Computed binder variants against an ISAs1 family transposase

The target is an ISAs1 family transposase from Gammaproteobacteria, possibly a single domain of it.

Target sequence: MELKKLMEHISIIPDYRQAWKVEHKLSDILLLTICAVIPGAEGWEDIEDFGETHLDFLKQYGDFENGIPVHDTIARVVSCISPAKFHECFINWMRDCHS

Starting binder, a minibinder of 87 residues: MLEELKERLRENWKELGEPGMGEDMLEEAEKYLKDSELMIEVLERMAEVGERAVRLAKNPEMKNLAILVMAAFGAAEISEAAEKLKQ

In silico complex, binder last:
């Protein structure tokens, strides 16, 4: 999986939060969570720990100048994302780019 | 081998409670990935991540995240592979 391509997809997802109020963009939080779960993170604290351990790697692909979000923030933000809406964005993106 | 991989993916999505998303994902893969060897490679990686997502989803608190990870990984893999075929 090429992470640049992953970021292109997840950056399409609208962030329900006000951009000026957040320390971490939705796309950066999704990057962190996806990268952590693939090798085996099993909980929100595991995802936060992954971020702390792999910060330099994550900085190559996302904006983590404010460090890693705490696990409660990760859980709250992720729980508000509709998987159906996310999937719909993917389908539309594929049709626009690969007709 | 290819049909076996498709069935593994269908089972993963069914266990995540989103069989419709699974069928949509396979439909997109079949539409854009017209190379059997590339399709097998993509579906193998998706199936492996899907089995991890299913294990994660046994914790109900993590089910929504598991679905998102599976969808995002699949989207990135299919899109990357489709671009390679254009070259």
């Amino acid at each position: 999986m090429e992470l640049k391509k992953l970021m292109e997809h997840i950056s399409i997802i609208p962030d329900y939060r006000q951009a000026w109020k957040v320390e971490h963009k939705l796309s950066d939080i999704l990057l962190l969570t996806i990268c952590a779960v693939i090798p085996g993170a099993e909980g929100w604290e595991d995802i936060e720990d992954f971020g702390e351990t792999h910060l330099d790697f994550l900085k190559q692909y996302g904006d983590f100048e404010n460090g890693i979000p705490v696990h409660d923030t990760i859980a709250r933000v992720v729980s508000c994302i509709s998987p159906a809406k996310f999937h719909e964005c993917f389908i539309n993106w594929m049709r626009d780019c690969h007709s | 081998m290819l049909e076996e991989l498709k069935e593994r993916l269908r089972e993963n999505w069914k266990e995540l409670g989103e069989p419709g998303m699974g069928e949509d994902m396979l439909e997109e893969a079949e539409k854009y990935l017209k190379d059997s060897e590339l399709m097998i490679e993509v579906l193998e990686r998706m199936a492996e991540v899907g089995e991890r997502a299913v294990r994660l989803a046994k914790n109900p608190e993590m089910k929504n995240l598991a679905i998102l990870v599976m969808a995002a990984f699949g989207a990135a893999e299919i899109s990357e592979a489709a671009e390679k075929l254009k070259q």

Every structure and every statement about binding here comes from computation, and nothing was measured.

The first variant carried the substitution M25->F. M25 sat on the binder's helix 2, where its side chain lay against the target's F90. This substitution is expected to enhance affinity greatly, so F25 became part of the working design. The new ring touched the target's I91 and M94, and nearby E28 of the binder gained a salt bridge with the target's R95. A likely reason is that the larger aromatic side chain covers more of this nonpolar patch.

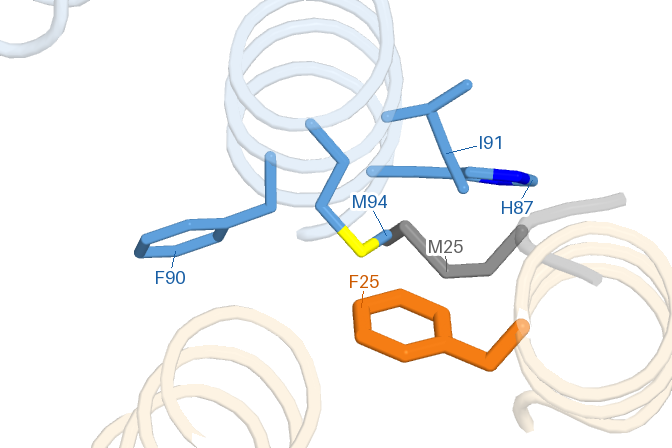
M25->F on the binder, with the old side chain in gray, the new one in orange and the target's H87, F90, I91 and M94 in blue. Throughout, dashed lines are the polar contacts of just the one model drawn; the text goes by what most predictions agree on, which may be fewer bonds.

The next variant tested R52->A on helix 3. R52 formed a salt bridge with the target's E42. The substitution is expected to reduce affinity, and R52 was kept. A52 touched only the target's V37. Alanine has no charge to pair with E42, which probably accounts for at least part of the loss.

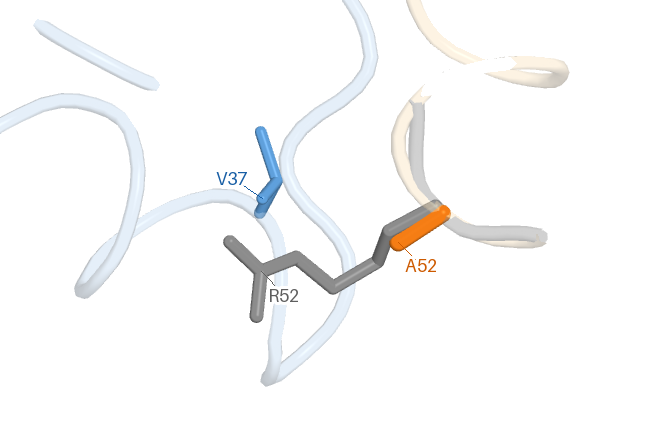
R52->A, with the old binder laid onto the new pose and the target's V37 drawn.

At the same position, R52->N replaced the arginine with a shorter side chain that is polar but uncharged. Again the salt bridge with the target's E42 was at stake. Affinity is expected to be reduced here too, and the working design did not change. N52 made a side-chain hydrogen bond to the backbone of the target's I38 and touched G40. That bond apparently did not make up for the lost charge pairing.

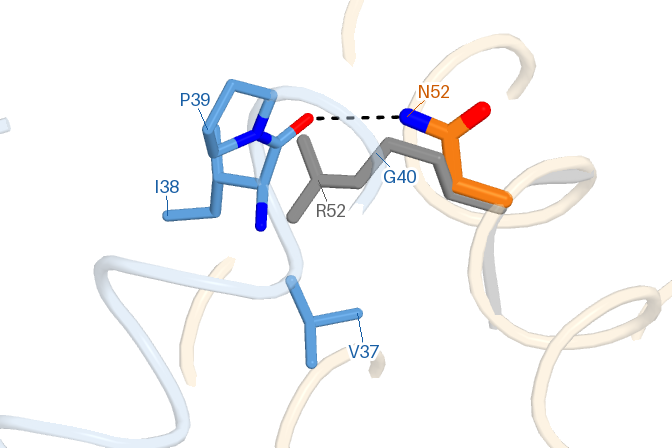
R52->N, with the old binder laid onto the new pose and the target's V37, I38, P39 and G40 drawn.

Attention then moved to helix 4 with L68->P. L68 reached into a nonpolar pocket formed by the target's T33, F86 and F90. The variant is expected to reduce affinity, so L68 stayed. P68 kept only the contact with F86, and N64 of the binder lost two of its hydrogen bonds to the target's backbone, at V78 and S79. Proline fits poorly within a helix and is smaller than leucine, and either property could be responsible.

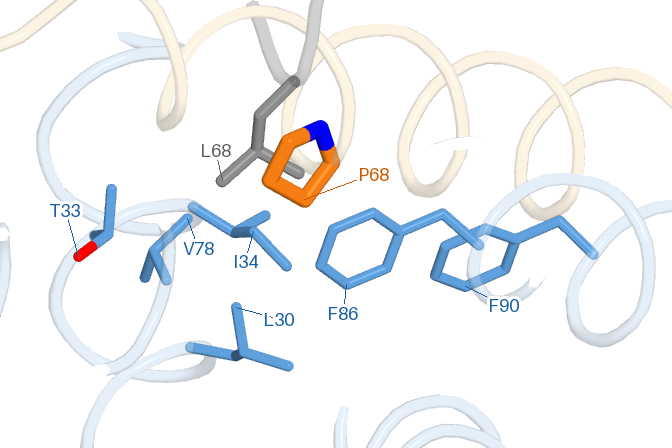
L68->P, with the target's L30, T33, I34, V78, F86 and F90 drawn.

N64->Q lengthened a side chain on helix 4 while keeping its amide group. N64 hydrogen-bonded to the target's backbone at V78, S79 and I81, and also lay against V78 and S79. The substitution is expected to reduce affinity by a large margin, and it was dropped. Q64 kept all three hydrogen bonds and gained contact with P83, but elsewhere the binder's E28 lost its salt bridge with the target's R95. The extra length may have disturbed the surrounding fit.

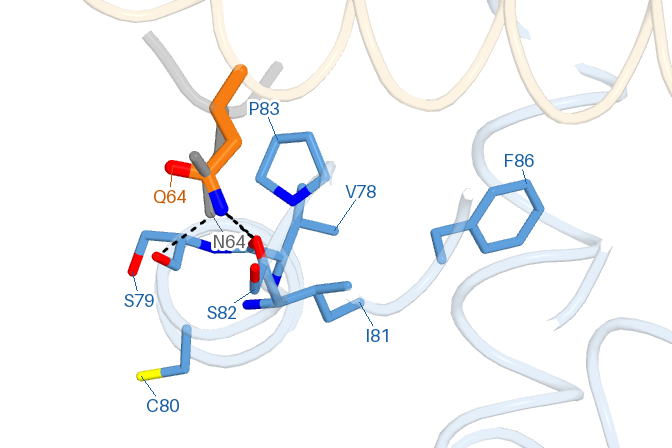
N64->Q, with the target's V78, S79, C80, I81, S82, P83 and F86 drawn.

A second substitution at position 68, L68->W, put a large aromatic side chain where leucine had touched the target's T33, F86 and F90. It is expected to reduce affinity, and the leucine was retained. W68 reached more of the target, touching I10, L30, F86 and F90 and hydrogen-bonding to T33. Since added contact did not help, tryptophan is probably too bulky for this pocket.

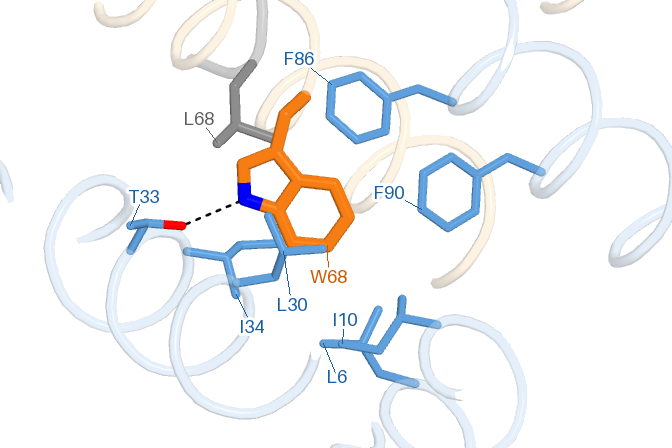
L68->W, with the target's L6, I10, L30, T33, I34, F86 and F90 drawn.

On helix 2, M21->L exchanged one nonpolar side chain for another. M21 lay against the target's H87. A large reduction in affinity is expected, and M21 remained in place. Yet L21 still touched H87 and added I91, while the binder's I67 gained contact with F86. These contacts do not explain the result.

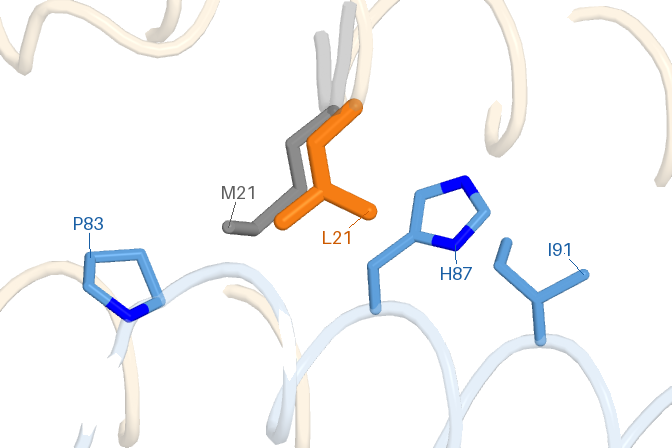
M21->L, with the target's P83, H87 and I91 drawn.

A75->L enlarged a small residue on helix 4 that sat close to the target's F90, W93 and M94. This variant is expected to reduce affinity strongly, and the working design kept its alanine. L75 touched F90, I91 and M94, but F25 of the binder lost its contacts with I91 and M94. The larger side chain probably crowds a tight part of the interface.

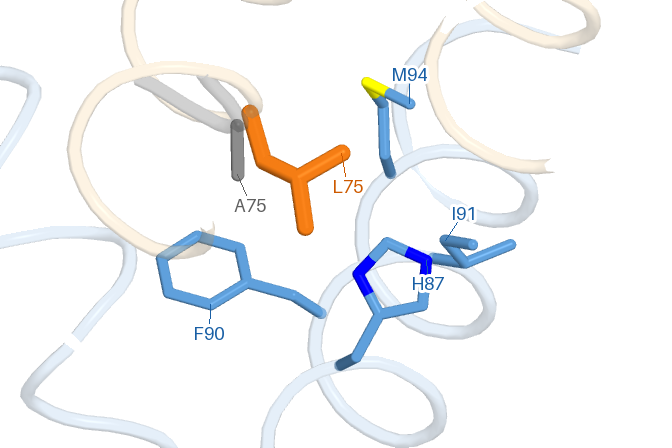
A75->L, with the old binder laid onto the new pose and the target's H87, F90, I91 and M94 drawn.

E28->Q removed a negative charge from helix 2. E28 touched the target's M94 and R95 and formed a salt bridge with R95. Affinity is expected to stay about the same, and the glutamate was kept. Q28 touched I91 and M94 instead, with no contact to R95. The salt bridge, at the edge of a nonpolar patch, therefore seems to add little on balance.

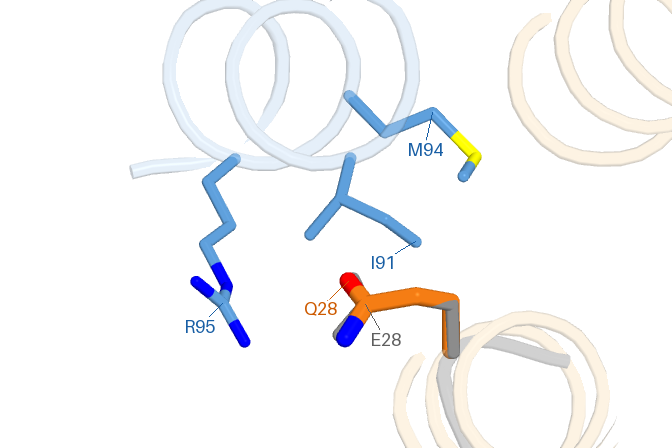
E28->Q, with the target's I91, M94 and R95 drawn.

D24->T, also on helix 2, replaced an acidic side chain that hydrogen-bonded to the target's H87 and touched I91. The substitution is expected to reduce affinity, and D24 stayed. T24 lay against both H87 and I91 but no longer hydrogen-bonded to the histidine. Losing that bond, and the negative charge beside a histidine, is a plausible cause.

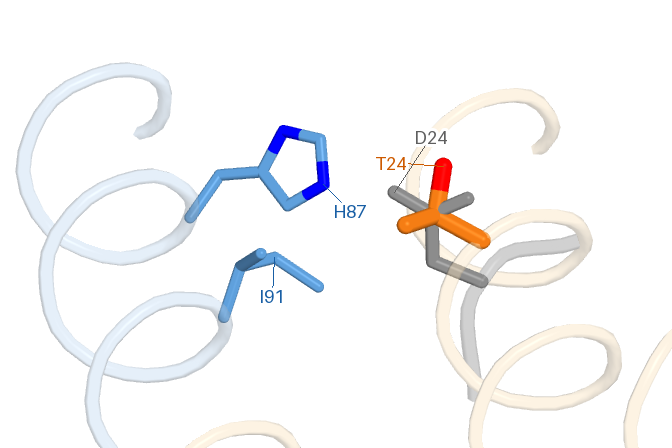
D24->T, with the target's H87 and I91 drawn.

Position 75 was tried again with A75->K, which placed a long, charged side chain where alanine had met the target's F90, W93 and M94. It is expected to reduce affinity greatly, so the alanine was kept. K75 touched W93, M94 and C97, the whole binder shifted in its pose, and F25 lost I91 and M94 while regaining F90. Length and charge both suit this close, largely nonpolar contact poorly.

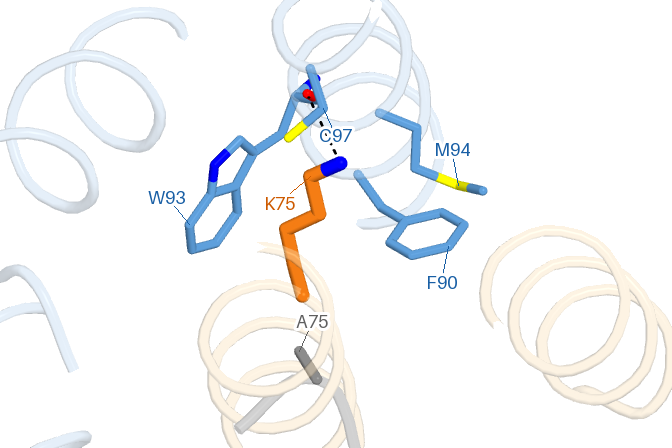
A75->K, with the target's F90, W93, M94 and C97 drawn.

A72->W made a much larger change on helix 4. A72 rested against the target's I38 and F90. A strong reduction in affinity is expected, and the working design was left as it was. W72 touched M1, L6, I34, I38 and F90, a broader set than before, while the binder's L68 lost T33. The likely problem is bulk, with tryptophan forced into space that suited alanine.

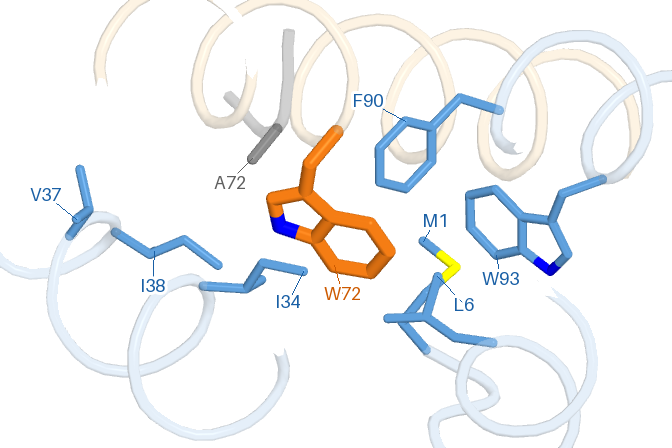
A72->W, with the target's M1, L6, I34, V37, I38, F90 and W93 drawn.

K6->M lay on helix 1, away from the interface, where K6 had no steady contact with the target. The substitution is expected to enhance affinity, and M6 was carried forward alongside F25. M6 did not touch the target either. Elsewhere F25 gained contact with F90 and the binder's L56 lost E42, but these small shifts do not clearly explain the gain.

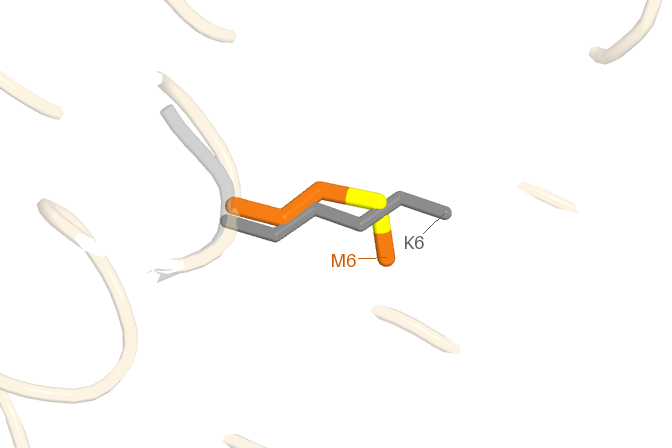
K6->M on helix 1, where no target residue is close enough to be drawn.

With M6 in place, L65->A shortened a helix 4 side chain that touched the target's G43, W44 and I47. Affinity is expected to be about unchanged, and L65 was kept. A65 touched only W44. The binder's R52 exchanged its salt bridge with E42 for a hydrogen bond to the backbone of I38, and L56 gained V37 and E42. Those new contacts may have offset the smaller side chain.

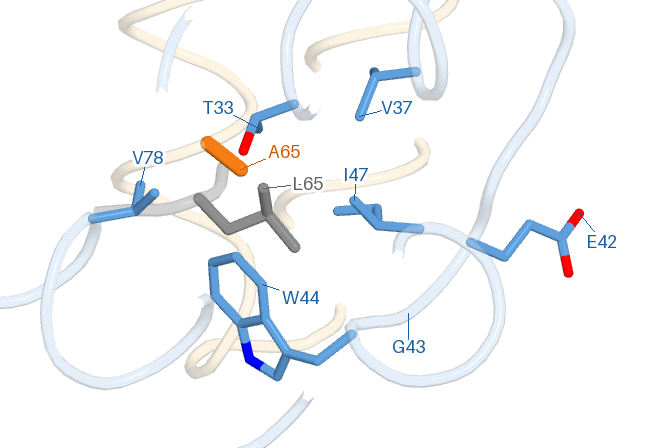
L65->A, with the target's T33, V37, E42, G43, W44, I47 and V78 drawn.

L68->I kept the size and nonpolar character of leucine but changed its branching. L68 still touched the target's T33, F86 and F90. The variant is expected to reduce affinity, and the leucine stayed. I68 touched I34 and F86, losing T33 and F90. With size unchanged, the shape of the side chain seems to matter in this pocket.

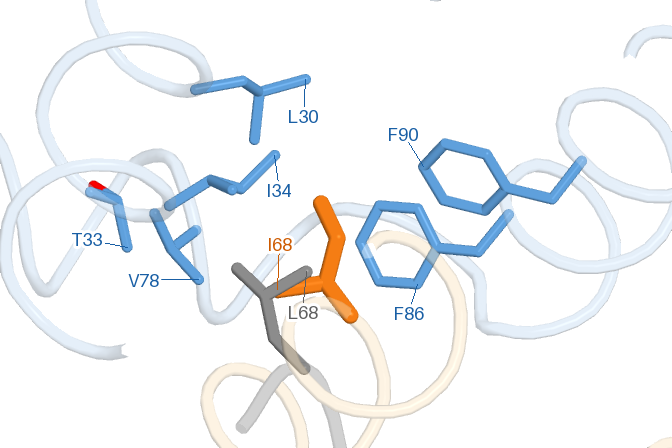
L68->I, with the target's L30, T33, I34, V78, F86 and F90 drawn.

L65->K put a positive charge at the site beside the target's G43, W44 and I47. It is expected to reduce affinity, and it was not adopted. K65 kept all three contacts and added a side-chain hydrogen bond to the backbone of E42. Placing a charged group against W44 and I47 probably costs more than that bond returns.

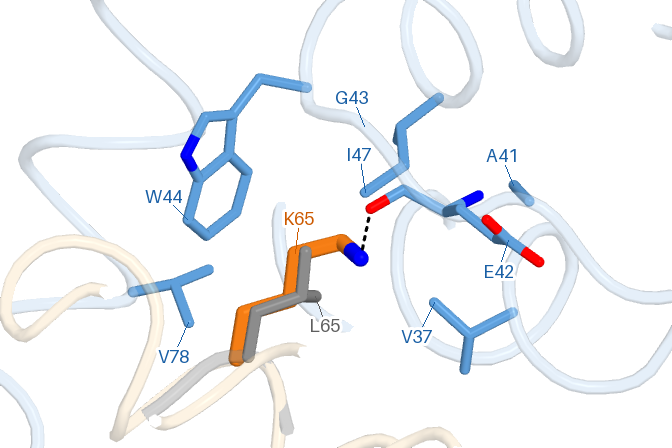
L65->K, with the target's V37, A41, E42, G43, W44, I47 and V78 drawn.

L68->V offered a smaller, branched side chain to the target's T33, F86 and F90. This substitution, too, is expected to reduce affinity, leaving L68 in the working design. V68 held on to F86 and F90 but lost T33, and F25 lost its contact with F90. Valine is probably too short to fill the space that leucine occupies.

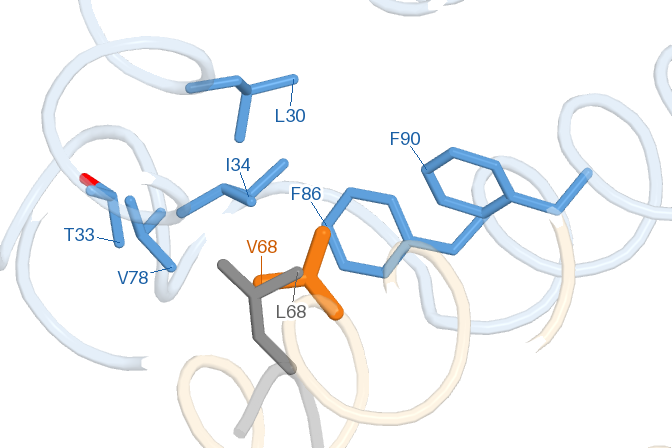
L68->V, with the target's L30, T33, I34, V78, F86 and F90 drawn.

A75->I introduced a branched nonpolar side chain where alanine touched the target's F90, W93 and M94. It is expected to reduce affinity by a large margin, and A75 was retained. I75 touched F90 and M94, while F25 lost I91 and M94. As with the other larger side chains at this position, crowding is the simplest explanation.

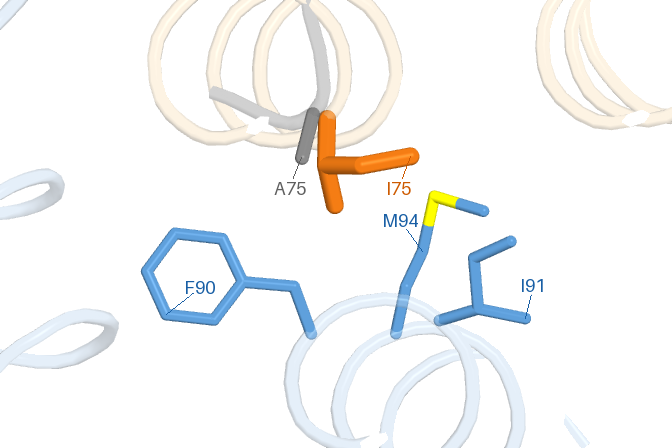
A75->I, with the old binder laid onto the new pose and the target's F90, I91 and M94 drawn.

The best design overall is therefore the starting binder with M25->F/K6->M, and its affinity is expected to be much greater than that of the start.

Final binder: MLEELMERLRENWKELGEPGMGEDFLEEAEKYLKDSELMIEVLERMAEVGERAVRLAKNPEMKNLAILVMAAFGAAEISEAAEKLKQ

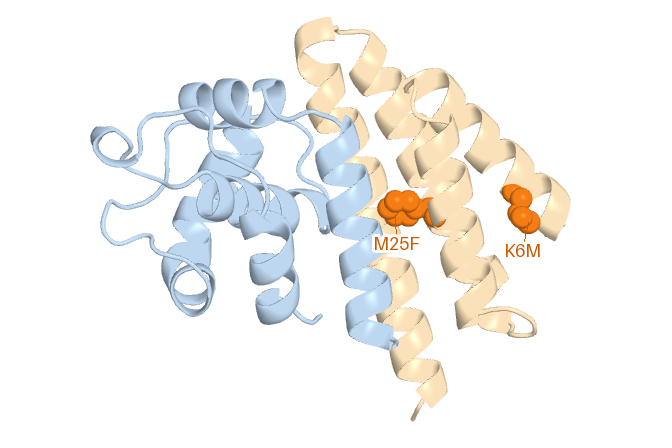
The whole final complex, with the target in pale blue, the binder in pale orange and the side chains that differ from the start as orange spheres.

For this target, the predictions favor a binder that covers the nonpolar surface around F90, I91 and M94 and keeps its closest helix slim. On helix 2, position 25 favors a large aromatic side chain, and phenylalanine was the only replacement tried. Position 24 favors aspartate beside the target's H87, and position 21 favors methionine over leucine, for reasons the contacts do not show. At position 28, glutamate and glutamine came out about equal, so a charge there looks optional.

On helix 3, position 52 favors arginine, whose positive charge can pair with the target's E42. Neither alanine nor asparagine replaced it well. On helix 4, asparagine at 64 suits the exposed backbone at V78, S79 and I81, and the longer glutamine is best avoided. Position 68 favors leucine specifically, since proline, tryptophan, isoleucine and valine all did worse. Position 65 tolerates either leucine or alanine against W44, but not lysine. Position 75 should stay small, because leucine, isoleucine and lysine were all strongly disfavored, and tryptophan at 72 points the same way.

Two cautions remain. The gain from K6->M came without any contact with the target, so it offers no clear rule about the interface. And other contacting residues, such as Y32, M62, I67 and S79, were never varied, so their importance is still untested.